Designing a minibinder against an X8 domain-containing protein

The target is an X8 domain-containing protein from the fabid plants, and the sequence used may represent a single domain.

Target sequence: MNSEPYKGKIWCLVAKGPNRSEVRSALSYASSQGNKTCDPIQLGKRCHKPDSVTWHASYEFSSYWTQFRWSGGTCYFNGLATQAVKYPSYGSCKFPSATL

The starting 77-residue minibinder: MTLPEKFFNSHLATFIALVKAGLSEKEIRNIMADLVDASTPIMLTGDVTEEERKEYAELMDKLKKIMEAYFDRVNNQ

Structure prediction before any mutation:
């Protein structure tokens, strides 16, 4: 039972089962637009594992959205992304969140 | 057996089967990447704990290292 109300944090995660090619393309686009938004998913960095394009894209979509939400960035990515309220992080890998 | 352990065991068994079937390194890498990518959304959005996500990340890395060690050995022979 969750006795504490939701605190307004939202993540932008991959929404649907993969077409890996579409997810990879969206990941590349977001990475090209963001300022260091995909640095933590690089080899040897804190969010690289697991080495899955779905994991990496979910991190990057969240990071991109938090960087750009006040300047027109959206959590859409051609329908590949959805907003989620469940905390996706583990260990030292912390996904950036938007605040409602 | 934890859900990450179930995924690891299943993926490892599949890798071994693909090796025994004689598929190329490229074919095996593509299939295994698809399998890991299929199990990952469950760990992101499912009813799983932070500890289970950490275990999943560690086990998928272990699987990757097992595969890379195999391919490295074959390429050096």
């Amino acid at each position: 039972m969750n006795s504490e109300p939701y605190k307004g944090k939202i993540w932008c995660l991959v929404a649907k089962g993969p077409n890996r090619s579409e997810v990879r393309s969206a990941l590349s686009y977001a990475s090209s637009q963001g300022n260091k938004t995909c640095d933590p998913i690089q080899l040897g960095k804190r969010c690289h594992k697991p080495d899955s394009v779905t994991w990496h894209a979910s991190y990057e979509f969240s990071s991109y959205w938090t960087q750009f939400r006040w300047s027109g960035g959206t959590c859409y990515f051609n329908g590949l992304a959805t907003q989620a309220v469940k905390y996706p992080s583990y260990g030292s890998c912390k996904f950036p969140s938007a605040t409602l | 057996m934890t859900l990450p352990e179930k995924f690891f065991n299943s993926h490892l068994a599949t890798f071994i089967a693909l090796v025994k079937a004689g598929l190329s390194e490229k074919e095996i890498r593509n299939i295994m990447a698809d399998l890991v990518d299929a199990s990952t959304p469950i760990m992101l959005t499912g009813d799983v704990t932070e500890e289970e996500r950490k275990e999943y990340a560690e086990l998928m890395d272990k699987l990757k290292k097992i595969m890379e060690a195999y391919f490295d050995r074959v390429n050096n022979q």

The site spans the target's helical residues R20, V53 to W55 and S58, a strand and loop at L13 to K16, and loops at K49 to S52 and within K86 to F95. The binder faces it with its second and third helices. All structures and outcomes here are predicted, and none has been measured. Each variant is made from the best design so far, the baseline, and compared with it.

(1) P41H replaces a proline in binder helix 2 that packs against target T54. The mutation is predicted to hurt binding severely. No reliable complex emerges, so the cause is unclear, and proline stays.

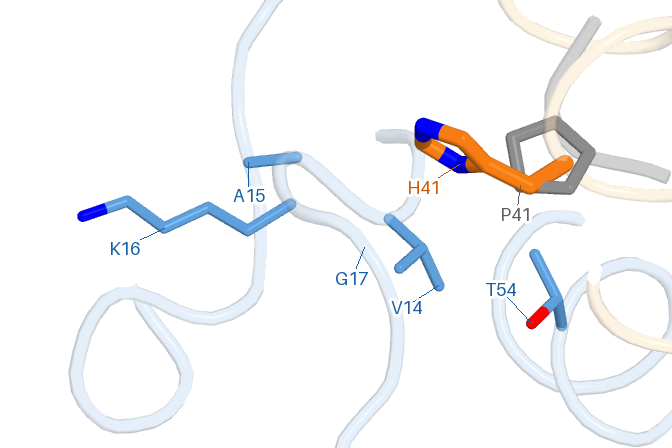
P41H overlaid on the earlier pose near target V14 to G17 and T54, with the old side chain gray, the new one orange and target residues blue. In every panel, a dashed line is a polar contact in that particular model; some don't hold up in repeat predictions, and the text doesn't count them.

(2) A33L enlarges a helix 2 alanine that only grazes target R20. Following the mutation, predicted binding is greatly enhanced, and the variant becomes the baseline. Leucine makes only glancing contact with target R20 and D51, too little to explain so large a gain.

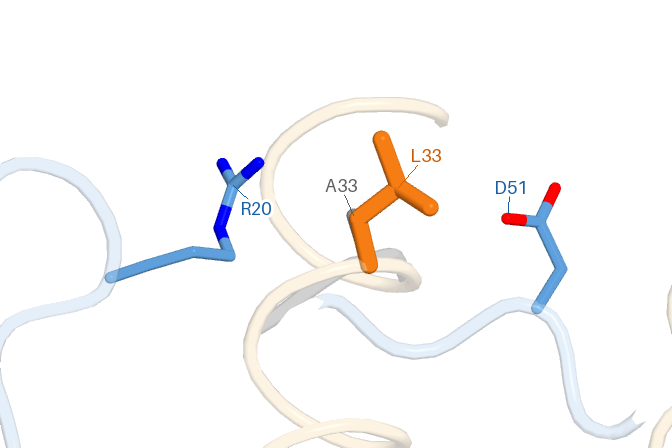
A33L beside target R20 and D51.

(3) K64E reverses the charge of a helix 3 lysine that forms a salt bridge with target D51. In predicted binding, the variant substantially underperforms the baseline and is dropped. It has no dependable pose, plausibly because the two carboxylates would repel.

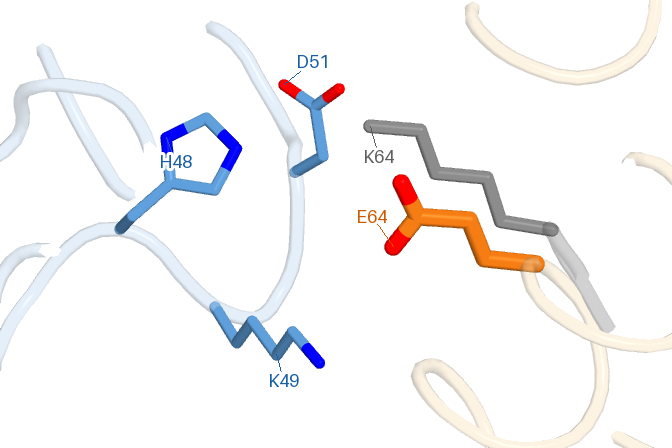
K64E with target H48, K49 and D51.

(4) D37E lengthens a helix 2 aspartate that packs against target R20 and T54 and hydrogen-bonds to S52, T54 and the backbone of V53 and T54. Given this mutation, the variant is expected to fall short of the baseline. Glutamate keeps the hydrogen bonds, but its packing shifts from T54 to S52 and V53. The extra methylene probably fits less well, and aspartate is retained.

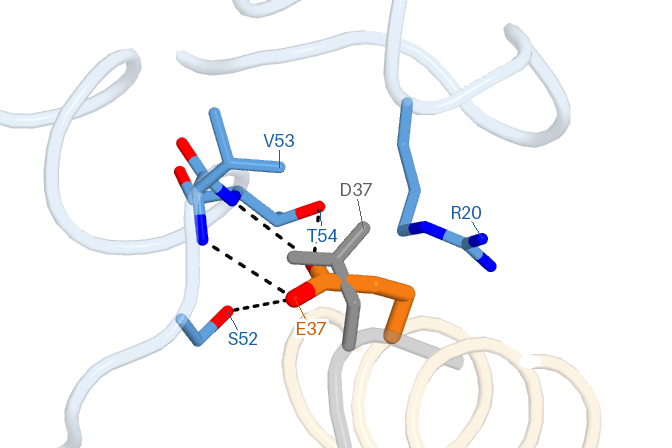
D37E among target R20, S52, V53 and T54.

(5) L44F changes a helix 2 leucine nestled against target T54, W55, S58 and F95. The prediction places the variant far below the baseline, with no credible pose. A rigid aromatic ring may be too large for this largely hydrophobic patch, so leucine remains.

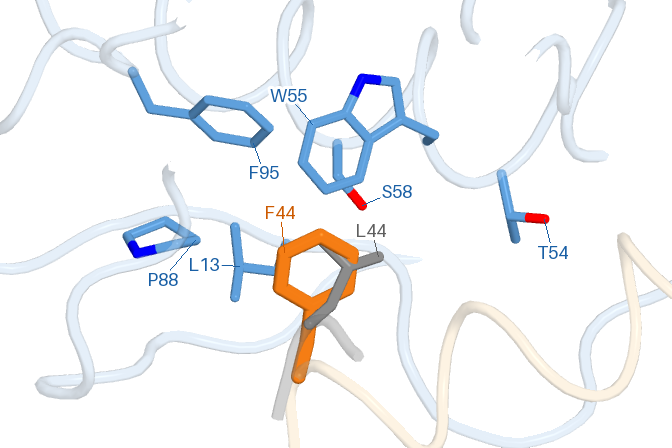
L44F with target L13, T54, W55, S58 and F95.

(6) D34Y replaces a helix 2 aspartate that is salt-bridged to target R20. The mutation seems to hurt modelled binding badly and is discarded. No convincing complex forms, perhaps because tyrosine adds bulk while leaving the arginine without this charge partner.

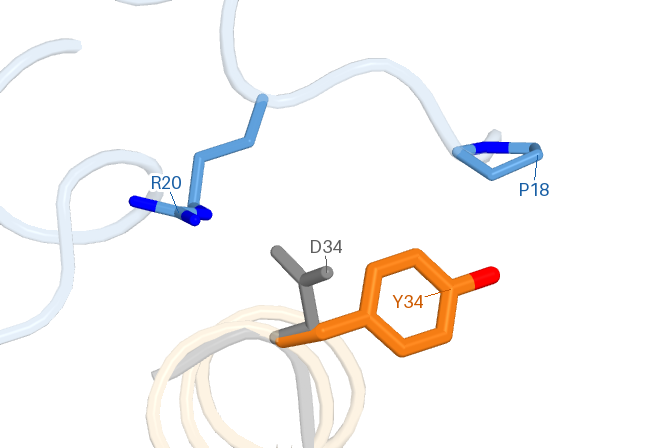
D34Y overlaid on the earlier pose beside target P18 and R20.

(7) P41H again replaces the proline resting on target T54, now in a binder carrying L33. Following the mutation, predicted binding is enhanced, and histidine is carried forward. It packs against target A15, K16 and T54 and hydrogen-bonds to the backbone of V14 and K16, which likely extends the interface. Binder N30 also gains a bond to target R20, while binder T40 loses one to target S52. Only A33L distinguishes this variant from the first, so the effect may depend on context or reflect variability in the prediction.

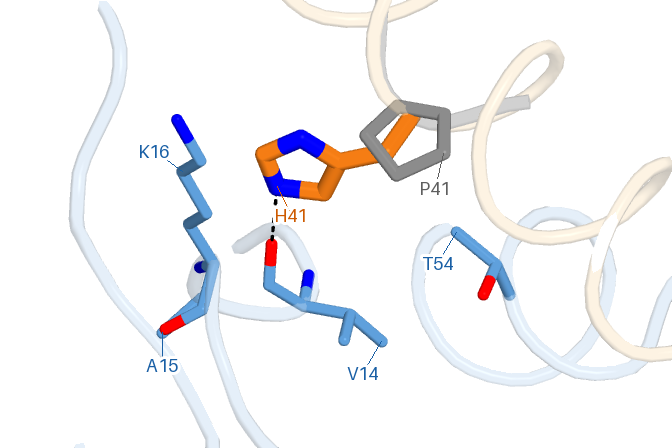
P41H with target V14, A15, K16 and T54.

(8) T40P and H41Y alter neighbors in helix 2: the threonine packs against target S52, T54 and W55, and the histidine holds V14 to K16 and T54. The variant is predicted to underperform the baseline by a wide margin, and neither mutation is kept. No reliable pose results. Proline could distort the helix, or tyrosine could crowd the target backbone, but their effects cannot be separated.

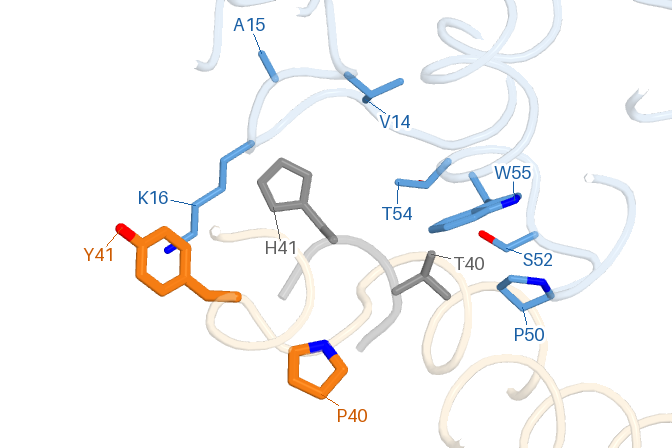
T40P and H41Y overlaid on the earlier pose near target V14 to K16, S52, T54 and W55.

(9) E50H replaces a helix 3 glutamate lying against target Y87. With histidine, the variant is expected to fall far short of the baseline and is set aside. Histidine hydrogen-bonds to target S89, but binder R53 loses its bonds to the backbone of P88 and S89. The new contact may come at the expense of the arginine's hold on this loop.

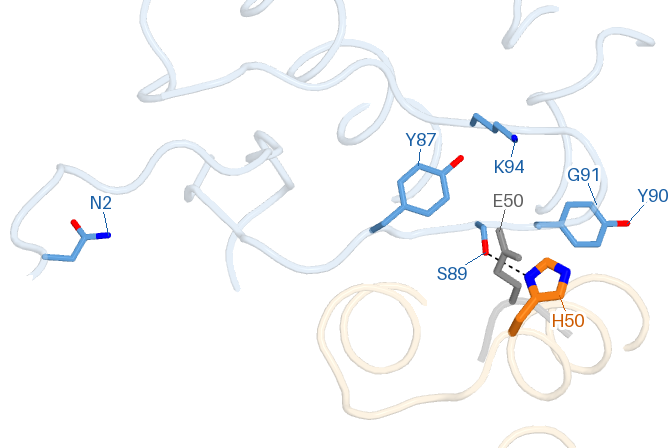
E50H beside target Y87, S89, Y90 and G91.

(10) D47N neutralizes an aspartate in the binder's connecting loop that now only brushes target K86. Its predicted binding is about level with the baseline, which stands. Asparagine makes the same marginal contact, suggesting that this charge contributes little.

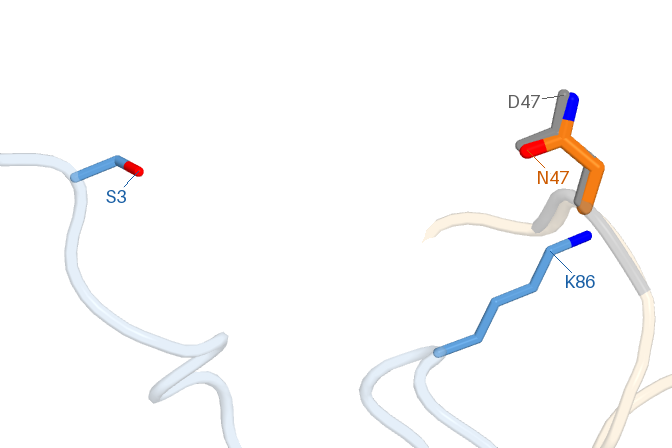
D47N near target S3 and K86.

(11) D37E and E50Q change the aspartate that ties target R20 to S52 through T54, now with a salt bridge to R20, and the glutamate against target Y87. Together they seem to hurt predicted binding greatly, and both are dropped. No trustworthy pose is found. D37E was unfavorable alone on an earlier baseline, but the share of E50Q is unknown.

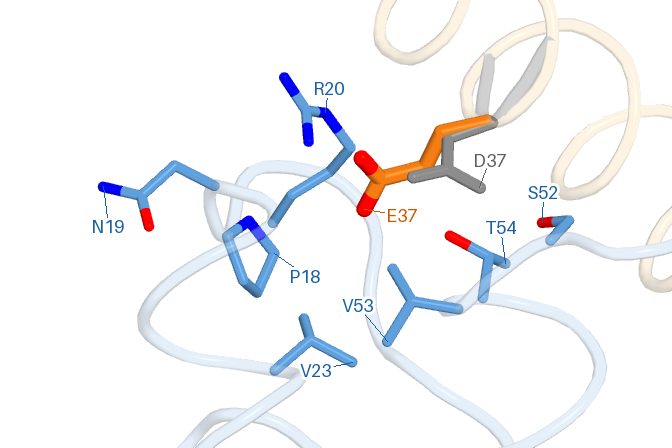
D37E overlaid on the earlier pose near target R20, S52, V53 and T54.

(12) E50Y puts a tyrosine in place of the glutamate touching target Y87. Following the mutation, predicted binding is reduced, and glutamate stays. Tyrosine packs against target Y90 and G91 and bonds to the G91 backbone, while binder L44 trades target T54 for L13. As with histidine, binder R53 loses its bond to the target S89 backbone, suggesting that a ring here disturbs the arginine.

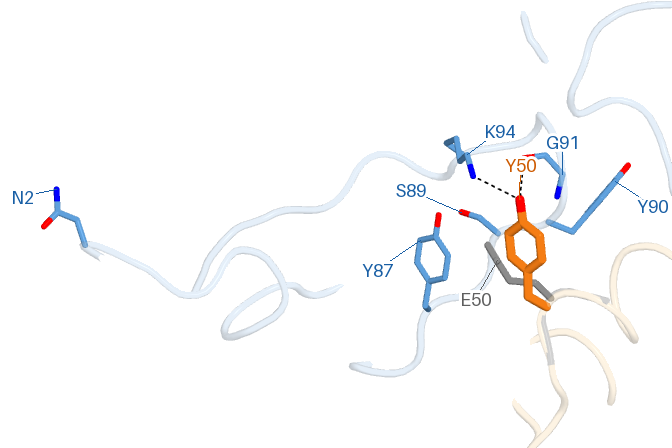
E50Y beside target Y87, S89, Y90 and G91.

(13) Y56H and K64Y change two helix 3 residues, a tyrosine packed against target P50 and the lysine salt-bridged to target D51. The variant outperforms the baseline in predicted binding, and both mutations are carried forward. H56 scarcely reaches P50, which binder A57 now packs against. Y64 packs against D51 and hydrogen-bonds to its backbone. These contacts may compensate for the lost salt bridge, though neither mutation can be credited alone.

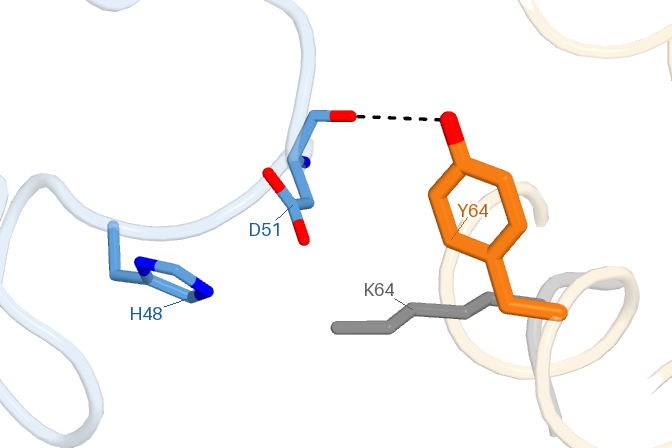
K64Y with target H48 and D51.

(14) D37R and R53L replace the aspartate bonded to target S52 through T54 and a helix 3 arginine that bonds to the target backbone from Y87 to S89 and packs against P88 and Y90. Given both, the variant is expected to fall far short of the baseline and is discarded. It has no credible pose. Arginine would bring like charge toward target R20, and leucine's side chain cannot hydrogen-bond, so either could be responsible.

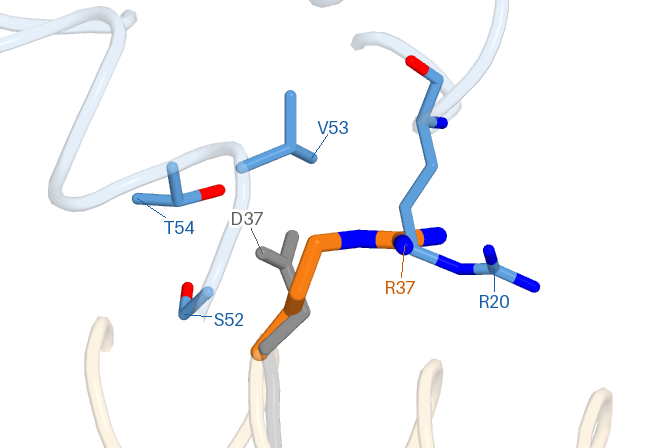
D37R overlaid on the earlier pose among target R20, S52, V53 and T54.

(15) D37M exchanges the same aspartate, seated between target R20 and S52 through T54, for methionine. The prediction puts the variant far below the baseline, without a dependable complex, and aspartate is retained. Methionine cannot reproduce the carboxylate's hydrogen bonds. Together with D37E, this suggests that both short length and polarity matter.

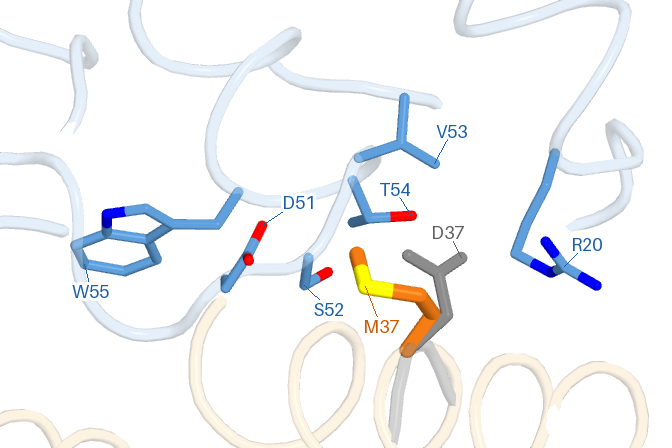
D37M overlaid on the earlier pose near target R20 and D51 to W55.

(16) G46E and D61S alter a loop glycine that skims target K86 and a helix 3 aspartate that packs against and salt-bridges target K49. The pair seems to matter little for predicted binding, and the baseline stands. E46 remains peripheral, while S61 keeps the packing without the salt bridge. Binder K65 also no longer lies close to the like charge of K49, which may offset that loss.

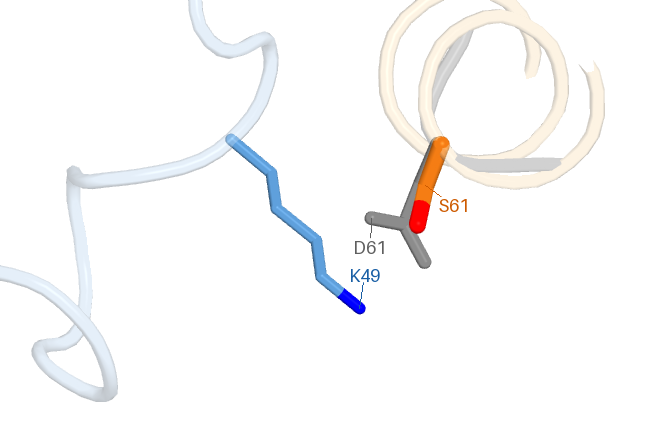
D61S beside target K49.

The best design is variant 13, carrying A33L, P41H, Y56H and K64Y. It has a confidently modelled interface and is predicted to bind far better than the starting design.

Final sequence: MTLPEKFFNSHLATFIALVKAGLSEKEIRNIMLDLVDASTHIMLTGDVTEEERKEHAELMDKLYKIMEAYFDRVNNQ

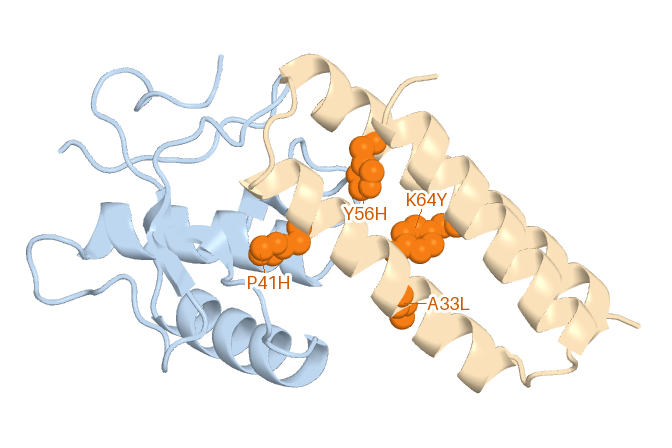
The final complex, with the target pale blue, the binder pale orange and side chains that differ from the start as orange spheres.

On binder helix 2, the predictions favor a short carboxylate at 37 for target S52 through T54, an aspartate at 34 and a leucine at 33 beside target R20, and a leucine at 44 against target W55 and F95. With L33 present, they favor histidine at 41, reaching target V14 to K16. On helix 3, they favor glutamate at 50 alongside R53, which bonds to the target backbone from Y87 to S89, and tyrosine at 64 against target D51, tested only together with H56. Binder positions 46, 47 and 61 appear tolerant of the changes tried. The predictions argue against longer or nonpolar residues at 37, aromatic rings at 34, 44 or 50, a negative charge at 64, and the combination of P40 with Y41.